# Side-chain substitutions in a nanobody designed against FliW

The target was flagellar assembly factor FliW from an Acidobacteriota bacterium.

Target sequence: MTSHYTAPGEPGATNHLRVSTSFGTFDVDEAHVLTFPLGVPGFEDCRRFVLIASSAIAPLQCLQAVGDSRPSFVAIDPRRVLADYSCPLGEADDELLGRPDGVPLVWLALVSLDTAGAATVNLRAPVVINPRTMLGCQVVAAENPYPLRHALARPAVS

Starting nanobody, numbered sequentially along the chain: QVQLQESGGGLVQPGGSLRLSCAASGLTFSIVSMGWFRQAPGKEREFVAMIGWWGGGTDYADSVKGRFTISRDNGKNTVYLQMDSLKPEDTAVYYCAALHLVRGPGGGPKFKNSWGQGTQVTVSS

Structure prediction before any mutation:
Amino acid sequence: MTSHYTAPGEPGATNHLRVSTSFGTFDVDEAHVLTFPLGVPGFEDCRRFVLIASSAIAPLQCLQAVGDSRPSFVAIDPRRVLADYSCPLGEADDELLGRPDGVPLVWLALVSLDTAGAATVNLRAPVVINPRTMLGCQVVAAENPYPLRHALARPAVS
Amino acid sequence: QVQLQESGGGLVQPGGSLRLSCAASGLTFSIVSMGWFRQAPGKEREFVAMIGWWGGGTDYADSVKGRFTISRDNGKNTVYLQMDSLKPEDTAVYYCAALHLVRGPGGGPKFKNSWGQGTQVTVSS
């Protein structure tokens, strides 16, 4: 399905948040709102996000800051780009995420476009979300060997 | 920057078939998915079908499942909609759409829809 086109009579956000994106409007359960206590670098005042997946954009996802005229980020699971991708958490990141303690984390690598319009992905500074706590952060590790702009190849047509 | 050209519309009897085509040109490497929407007179444009280009699958509106099939041509930037068992309620202008990734105002990526001009499908006895 390309989106959750629930066009209610505009009843307000009792248990759901209506989130507008460049490719559709979505009803999101407020329990699925993510909190980024420090925001992300460059967007420190954006602290609440929703993660939107849709058949229309798969395998890409949209990380949307909550609010009017707030930025959005296009993302992809870095393990879909490099199967053996691994990024350890530092102590500060672990604390920001509410000490995951073995909980499977959600990993997102942010997509950028180069000057020619081709997609690249930031494998050096991934976004990490603890789905138990709904906390997230961007991990900026000094020793991460992956590139900032890894080419994101369009899947081959079979 | 993505241009879409539909073809294949026409007049058919109930129970008949048509095949719509949509060829994309321009910055086609930016396309994430393509699909079809339709708009009958006096009604809002509604989703019909879509196919992903970056690993996504297909999706259909409930009203056309089992009757319509979306596909794409390997090696071409063309999507097809095979419409079988057509009913009078399928009468509409059918629009091709491409969802593609473009540079936004701040330089970051965003999604954008491009639309074709539409092709008329009329199902009438």
């Amino acid at each position: 399905m390309t989106s959750h086109y629930t066009a209610p009579g505009e009843p307000g956000a009792t248990n759901h948040l209506r989130v507008s994106t460049s490719f559709g409007t979505f009803d999101v359960d407020e329990a699925h709102v993510l909190t980024f206590p420090l925001g992300v670098p460059g967007f420190e005042d954006c602290r609440r996000f929703v993660l939107i997946a849709s058949s229309a954009i798969a395998p890409l996802q949209c990380l949307q800051a909550v609010g009017d005229s707030r930025p959005s980020f296009v993302a992809i699971d870095p393990r879909r780009v490099l199967a053996d991708y691994s990024c350890p958490l530092g102590e500060a990141d672990d604390e920001l995420l509410g000490r995951p303690d073995g909980v499977p984390l959600v990993w997102l690598a942010l997509v950028s476009l180069d000057t020619a319009g081709a997609a690249t992905v930031n494998l050096r500074a991934p976004v990490v979300i603890n789905p138990r706590t709904m906390l997230g952060c961007q991990v900026v590790a000094a020793e991460n060997p992956y590139p900032l702009r890894h080419a994101l190849a369009r899947p081959a047509v079979s | 920057q993505v241009q879409l050209q539909e073809s294949g519309g026409g007049l058919v009897q109930p129970g008949g078939s048509l095949r719509l085509s949509c060829a994309a040109s321009g910055l086609t490497f930016s396309i994430v998915s393509m699909g079809w929407f339709r708009q009958a007179p006096g009604k809002e444009r509604e989703f019909v079908a879509m196919i992903g280009w970056w690993g996504g699958g297909t999706d259909y509106a409930d009203s056309v499942k089992g009757r319509f099939t979306i596909s794409r041509d390997n090696g071409k930037n063309t999507v097809y909609l095979q419409m079988d068992s057509l009913k009078p309620e399928d009468t509409a202008v059918y629009y091709c759409a491409a969802l593609h990734l473009v540079r936004g105002p701040g330089g970051g990526p965003k999604f954008k829809n491009s639309w074709g001009q539409g092709t008329q499908v009329t199902v009438s006895s």

Every structure and binding outcome described here came from computation, and none was measured.

## CDR1, CDR2 and the neighbouring CDR3 positions

The first mutant combined S33Y in CDR1 with W53E in CDR2, and predicted affinity fell sharply. Binder S33 had hydrogen-bonded to the backbone of target A56. The tyrosine instead bonded to the backbone of target A58 and lay against P59, while E53 kept the tryptophan's contact with target R154 and added a salt bridge. However, the nanobody shifted, and its W54 lost contact with R154. The new interactions may not have repaid that rearrangement. The starting design remained the baseline, the best design so far.

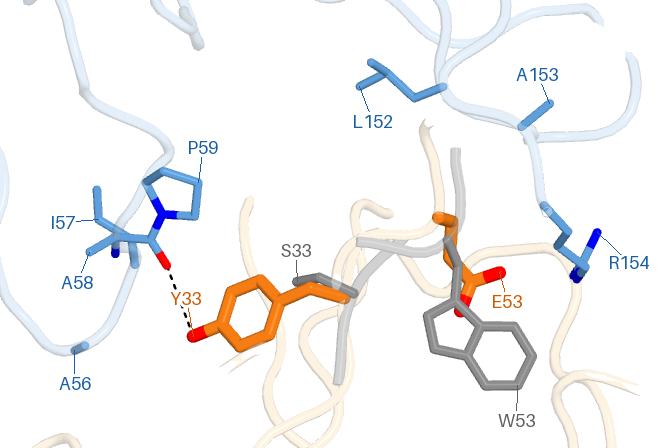
W53E and S33Y near target A56, A58, P59 and R154, with the old binder laid onto the new pose; old side chains are gray, new ones orange and target residues blue. Only one of the repeated predictions is pictured each time, with dashes for its possible hydrogen bonds; a bond that most other predictions lack is treated as absent in the text.

Pairing S33P with L101F in CDR3 was predicted to be strongly deleterious. No reliable binding arrangement emerged, so the new contacts could not be assessed. Proline could not supply serine's hydroxyl, and phenylalanine put a rigid ring where leucine had fitted against target V74 and L113. Either could have been responsible.

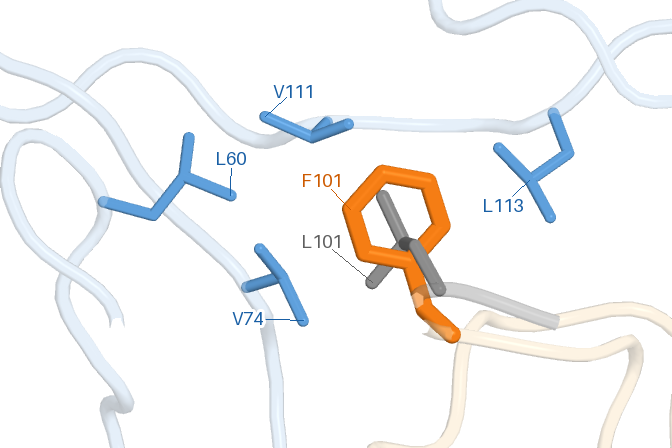
L101F near target L60, V74, V111 and L113, with the mutant laid onto the earlier design's pose.

With F29Y in CDR1 and L101H, computed binding also went far down, and the nanobody's placement was again uncertain. Binder F29 had rested against target G117 and A118, and L101 against two aliphatic side chains. Both substitutions brought polar groups to largely nonpolar contacts, a plausible but unconfirmed cause.

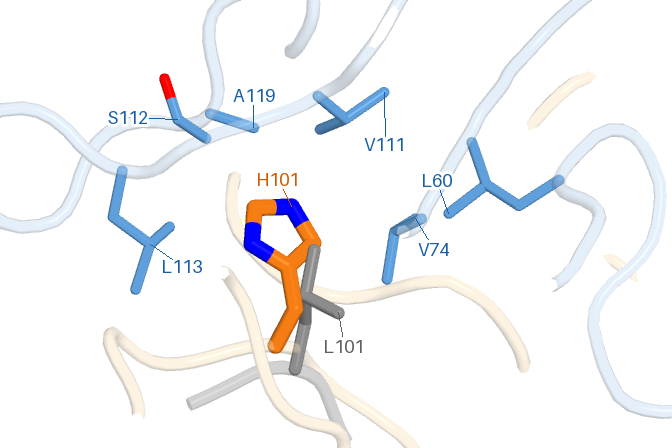
L101H with target L60, V74, V111, S112, L113 and A119.

For W54F in CDR2 together with R103L in CDR3, the predicted effect was negative. The broad indole of binder W54 had covered target P59, L60, L152, R154 and P155, whereas the smaller phenyl ring reached only P59 and R154. Leucine at 103 touched target L113 but lacked arginine's hydrogen bond to the D114 backbone. Both positions gave something up, and the baseline was unchanged.

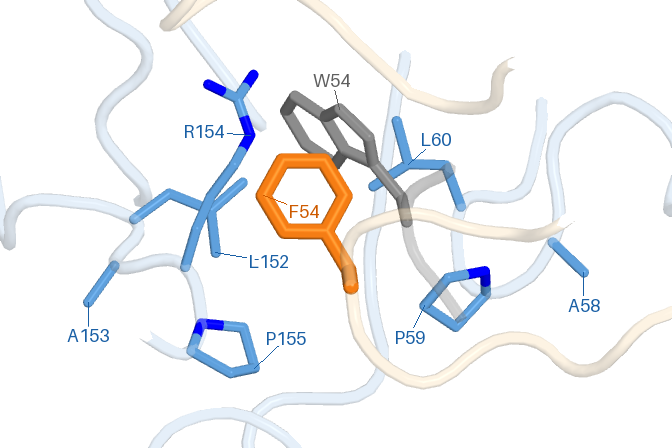
W54F with target P59, L60, L152, R154 and P155.

## CDR3 and the target's strands

The CDR3 substitutions G108Y and P109A were made together, and predicted affinity rose. Binder G108 had made no lasting contact, but tyrosine settled against the hydrophobic target residues F43, F73 and L110. Alanine kept proline's contacts with target V74, V111, S112 and L113 and added main-chain hydrogen bonds with V74 and V111. Unlike proline, alanine has a backbone NH to donate, which suits pairing with a strand.

The pose moved, bringing binder P105 against target F43 and costing the hydrogen bonds from binder S33 to target A56 and from binder R103 to target D114. Both substitutions were carried into the new baseline, although their separate contributions were unknown.

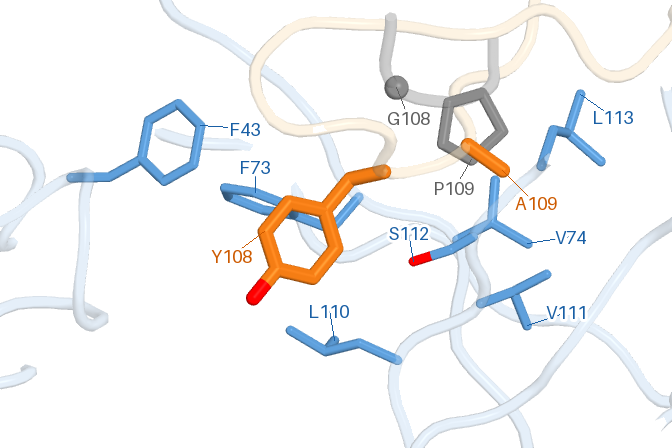
P109A and G108Y with target F43, F73, V74 and L110 to L113.

## Contacts around target F23, A56 and L113

A mutant carrying S30R and S33N, both in CDR1, was predicted to be neutral. Binder S30 had only grazed target R154, while arginine reached target L113 and G117. Asparagine at 33 restored a hydrogen bond to the target A56 backbone, but the backbone of binder I31 lost its bond to target R154. Gains and losses may have cancelled, and neither substitution was kept.

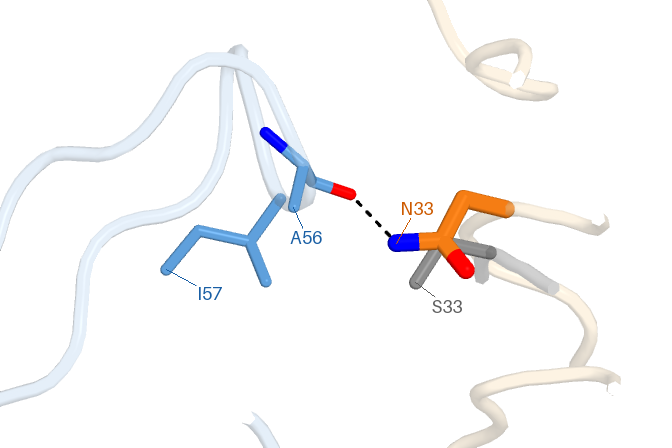
S33N beside target A56 and I57.

L99F in CDR3 left computed binding about where it was. Leucine and phenylalanine both leaned against target F23, so the larger ring found no additional partner. The baseline retained leucine.

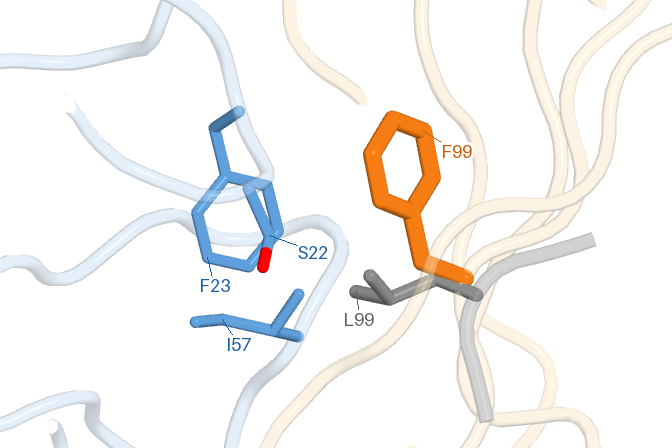
L99F with target S22, F23 and I57.

Predicted affinity was likewise little changed by G107S, which was not adopted. Binder G107 formed a main-chain hydrogen bond with target L113, and serine preserved it. Because that bond used only backbone atoms, a small side chain could apparently be added at little cost.

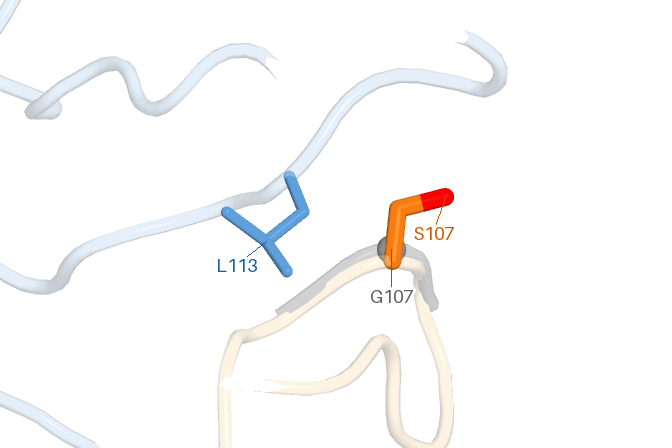
G107S beside target L113.

Combining W54V with A109F had a strongly negative predicted effect, and the complex could not be modelled with confidence. Valine was much smaller than the tryptophan that had spanned five target residues. Phenylalanine added bulk where the binder's backbone ran close to target V74 and V111. Lost coverage and crowding were both plausible explanations.

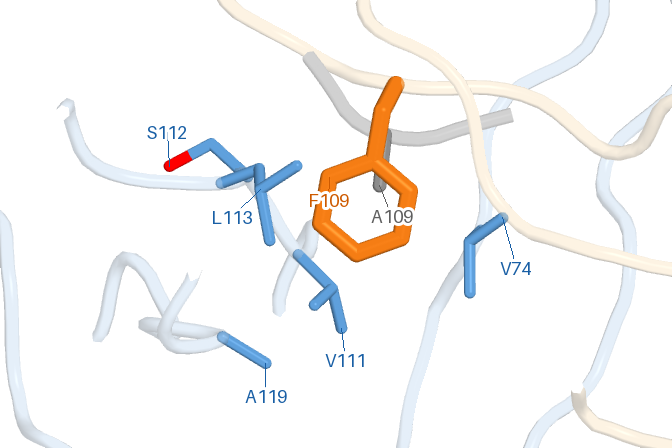
A109F with target V74, V111, S112, L113 and A119.

When G55E in CDR2 was paired with L99I, computed binding went up. Binder G55 had only brushed target A58. Glutamate lay along target A58 and P59 and formed a salt bridge with the positively charged R80. Isoleucine at 99 kept the contact with target F23 and also reached I57, a suitable partner for a branched hydrocarbon. Binder S33 regained its hydrogen bond to target A56, while binder N113 traded a bond to target S22 for contact with F23. The pair entered the baseline, with the credit undivided between them.

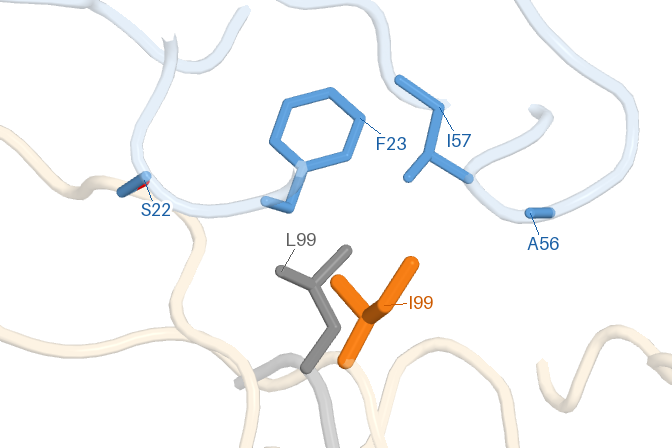
L99I with target S22, F23, A56 and I57.

A109T on its own was predicted to be deleterious. Threonine still touched target V74 and L113 and made a hydrogen bond to the L113 backbone, but alanine's main-chain bonds with target V74 and V111 disappeared. Its branched side chain probably prevented the close approach needed for that pairing. Alanine stayed.

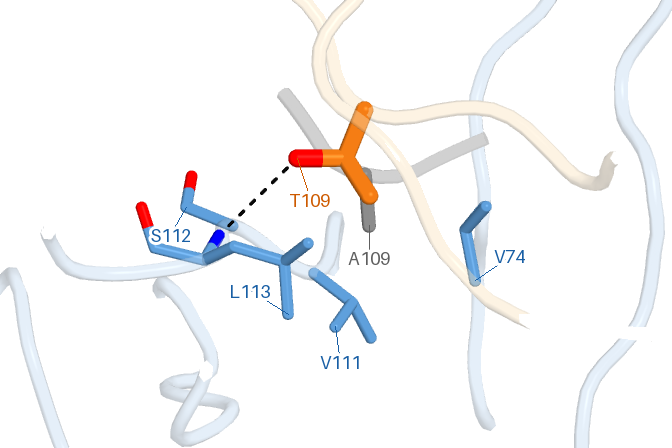
A109T with target V74, V111, S112 and L113.

The predicted effect of S33G was positive. Serine had touched target A56 and hydrogen-bonded to its backbone, whereas glycine made no persistent contact, so the local change did not explain the gain. The nanobody repositioned, however. Framework F37 met target F23, framework E44 formed a salt bridge with target R18, and D59 in CDR2 hydrogen-bonded to target S54. In exchange, binder I31 and W53 let go of target R154, and binder F29 left target G117. Removing the side chain may have permitted a better overall fit. This mutant became the baseline.

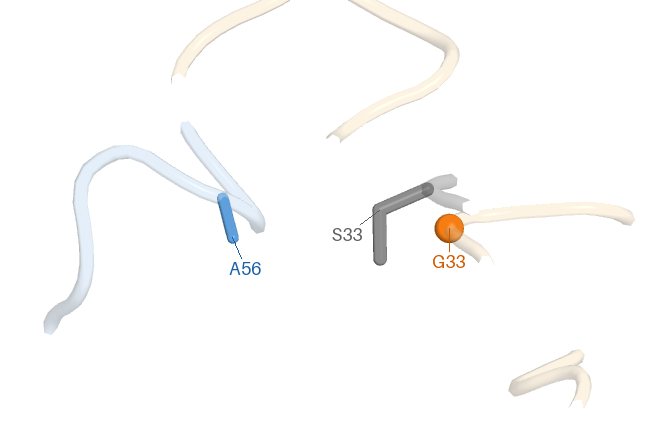
S33G beside target A56.

## The interface margins and the CDR3 loop

I51L in CDR2 was predicted to be neutral and was not retained. Both isomers made only marginal contact with target A56, so rearranging the branch changed little at the interface.

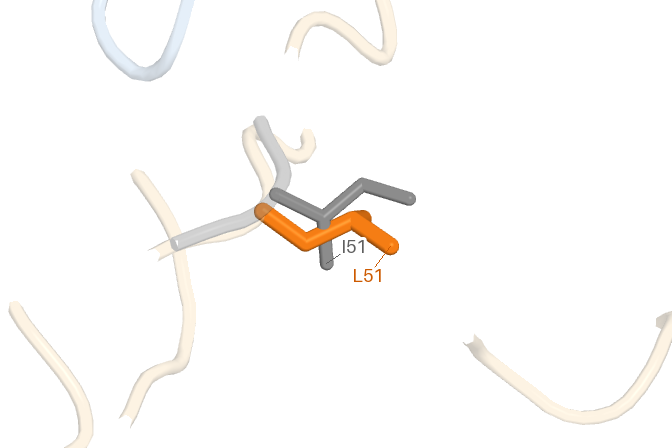
I51L, with no target residue close enough to be drawn.

Predicted affinity fell with the CDR3 pair L101F and K112R. Binder L101 had sat against target L60 and V74; phenylalanine kept L60 but exchanged V74 for L113 and A119. Lysine and arginine at 112 each only skimmed target S22. The recently gained contacts of binder F37, E44 and D59 were all lost. The ring at 101 was the likelier cause, although it was never tested alone, and the baseline stood.

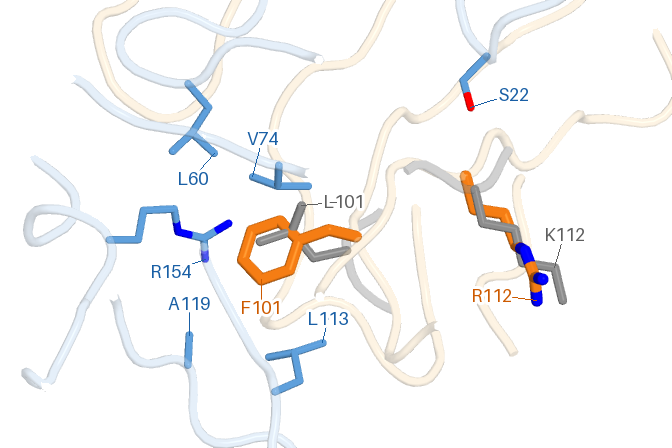
L101F and K112R with target S22, L60, V74, L113, A119 and R154.

P105R in CDR3 made no appreciable difference to computed binding. Arginine lay against target F43 as proline had, and its charge found no salt-bridge partner. Binder M50 gained a contact with target F23, but the mutant did not replace the baseline.

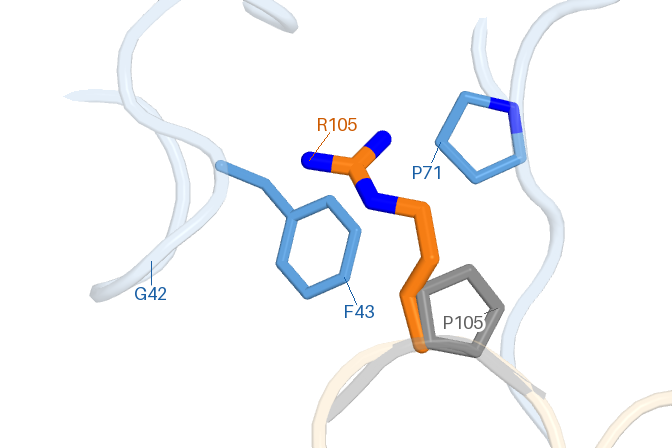
P105R with target G42, F43 and P71.

For L101I, the predicted effect was neutral, and leucine was kept. Isoleucine held on to target V74 and swapped L60 for L113. This hydrophobic patch seemed to accept either aliphatic isomer, whereas every mutant with a ring at 101 had fared worse.

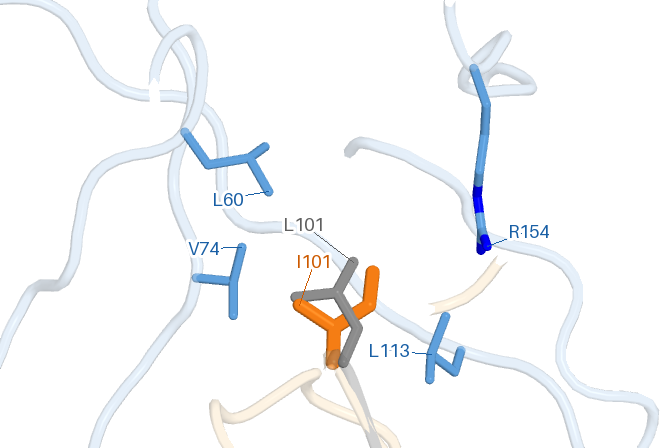
L101I with target L60, V74, L113 and R154.

R103L together with A109P sent computed binding steeply down. Binder R103 had hydrogen-bonded to the backbone of target L113 and stretched along L113, D114 and T115, while leucine touched only L113. Proline at 109 retained side-chain contacts but lost the main-chain bonds with target V74 and V111, consistent with its missing NH. The pose shifted, and binder F37 and E44 parted from target F23 and R18. Both substitutions removed hydrogen bonds, so neither could be singled out.

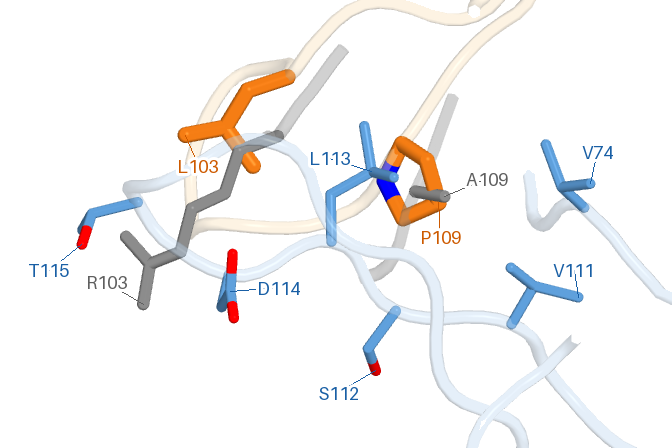
A109P and R103L with target V74 and V111 to T115.

## What the predictions favor against FliW

The best design overall carried S33G, G55E, L99I, G108Y and P109A. Its predicted binding was far better than that of the starting nanobody, and its interface was modelled with confidence.

Final sequence: QVQLQESGGGLVQPGGSLRLSCAASGLTFSIVGMGWFRQAPGKEREFVAMIGWWEGGTDYADSVKGRFTISRDNGKNTVYLQMDSLKPEDTAVYYCAAIHLVRGPGGYAKFKNSWGQGTQVTVSS

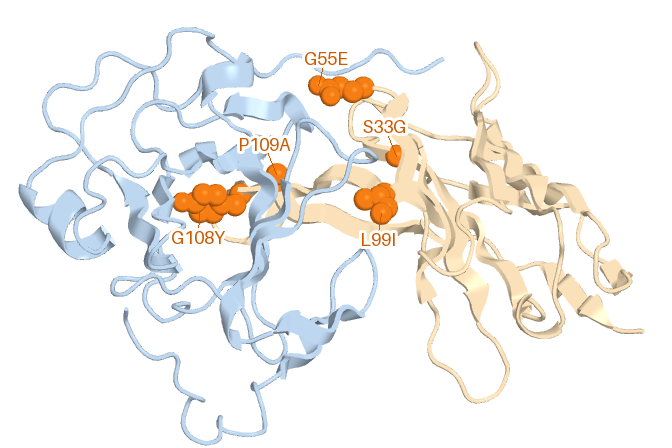
The whole final complex, with the target pale blue, the binder pale orange and side chains that differ from the start shown as orange spheres.

The predictions favored a CDR3 that paired its backbone with the target's strands, through binder 107 to target L113 and binder 109 to target V74 and V111. Alanine suited position 109. Around this pairing, the preferred designs had tyrosine at 108 against target F43, F73 and L110, leucine or isoleucine at 101 near V74, and arginine at 103 along target L113 to T115. Binder I99 and F111 supplied hydrophobic contact with target F23, although F111 was never varied.

In CDR2, the models favored a broad tryptophan at 54 over target P59, L60, L152, R154 and P155, and glutamate at 55 facing target R80. Glycine was preferred at 33, in a pose that brought framework F37 and E44 to target F23 and R18. Positions 51, 105 and 107 tolerated the substitutions tried without a predicted gain.

The clearest substitution to avoid was threonine at 109. Proline or phenylalanine at 109, rings at 101, smaller residues at 54, leucine at 103, and tyrosine or proline at 33 also accompanied weaker predicted binding, but that evidence came from paired substitutions and was less certain.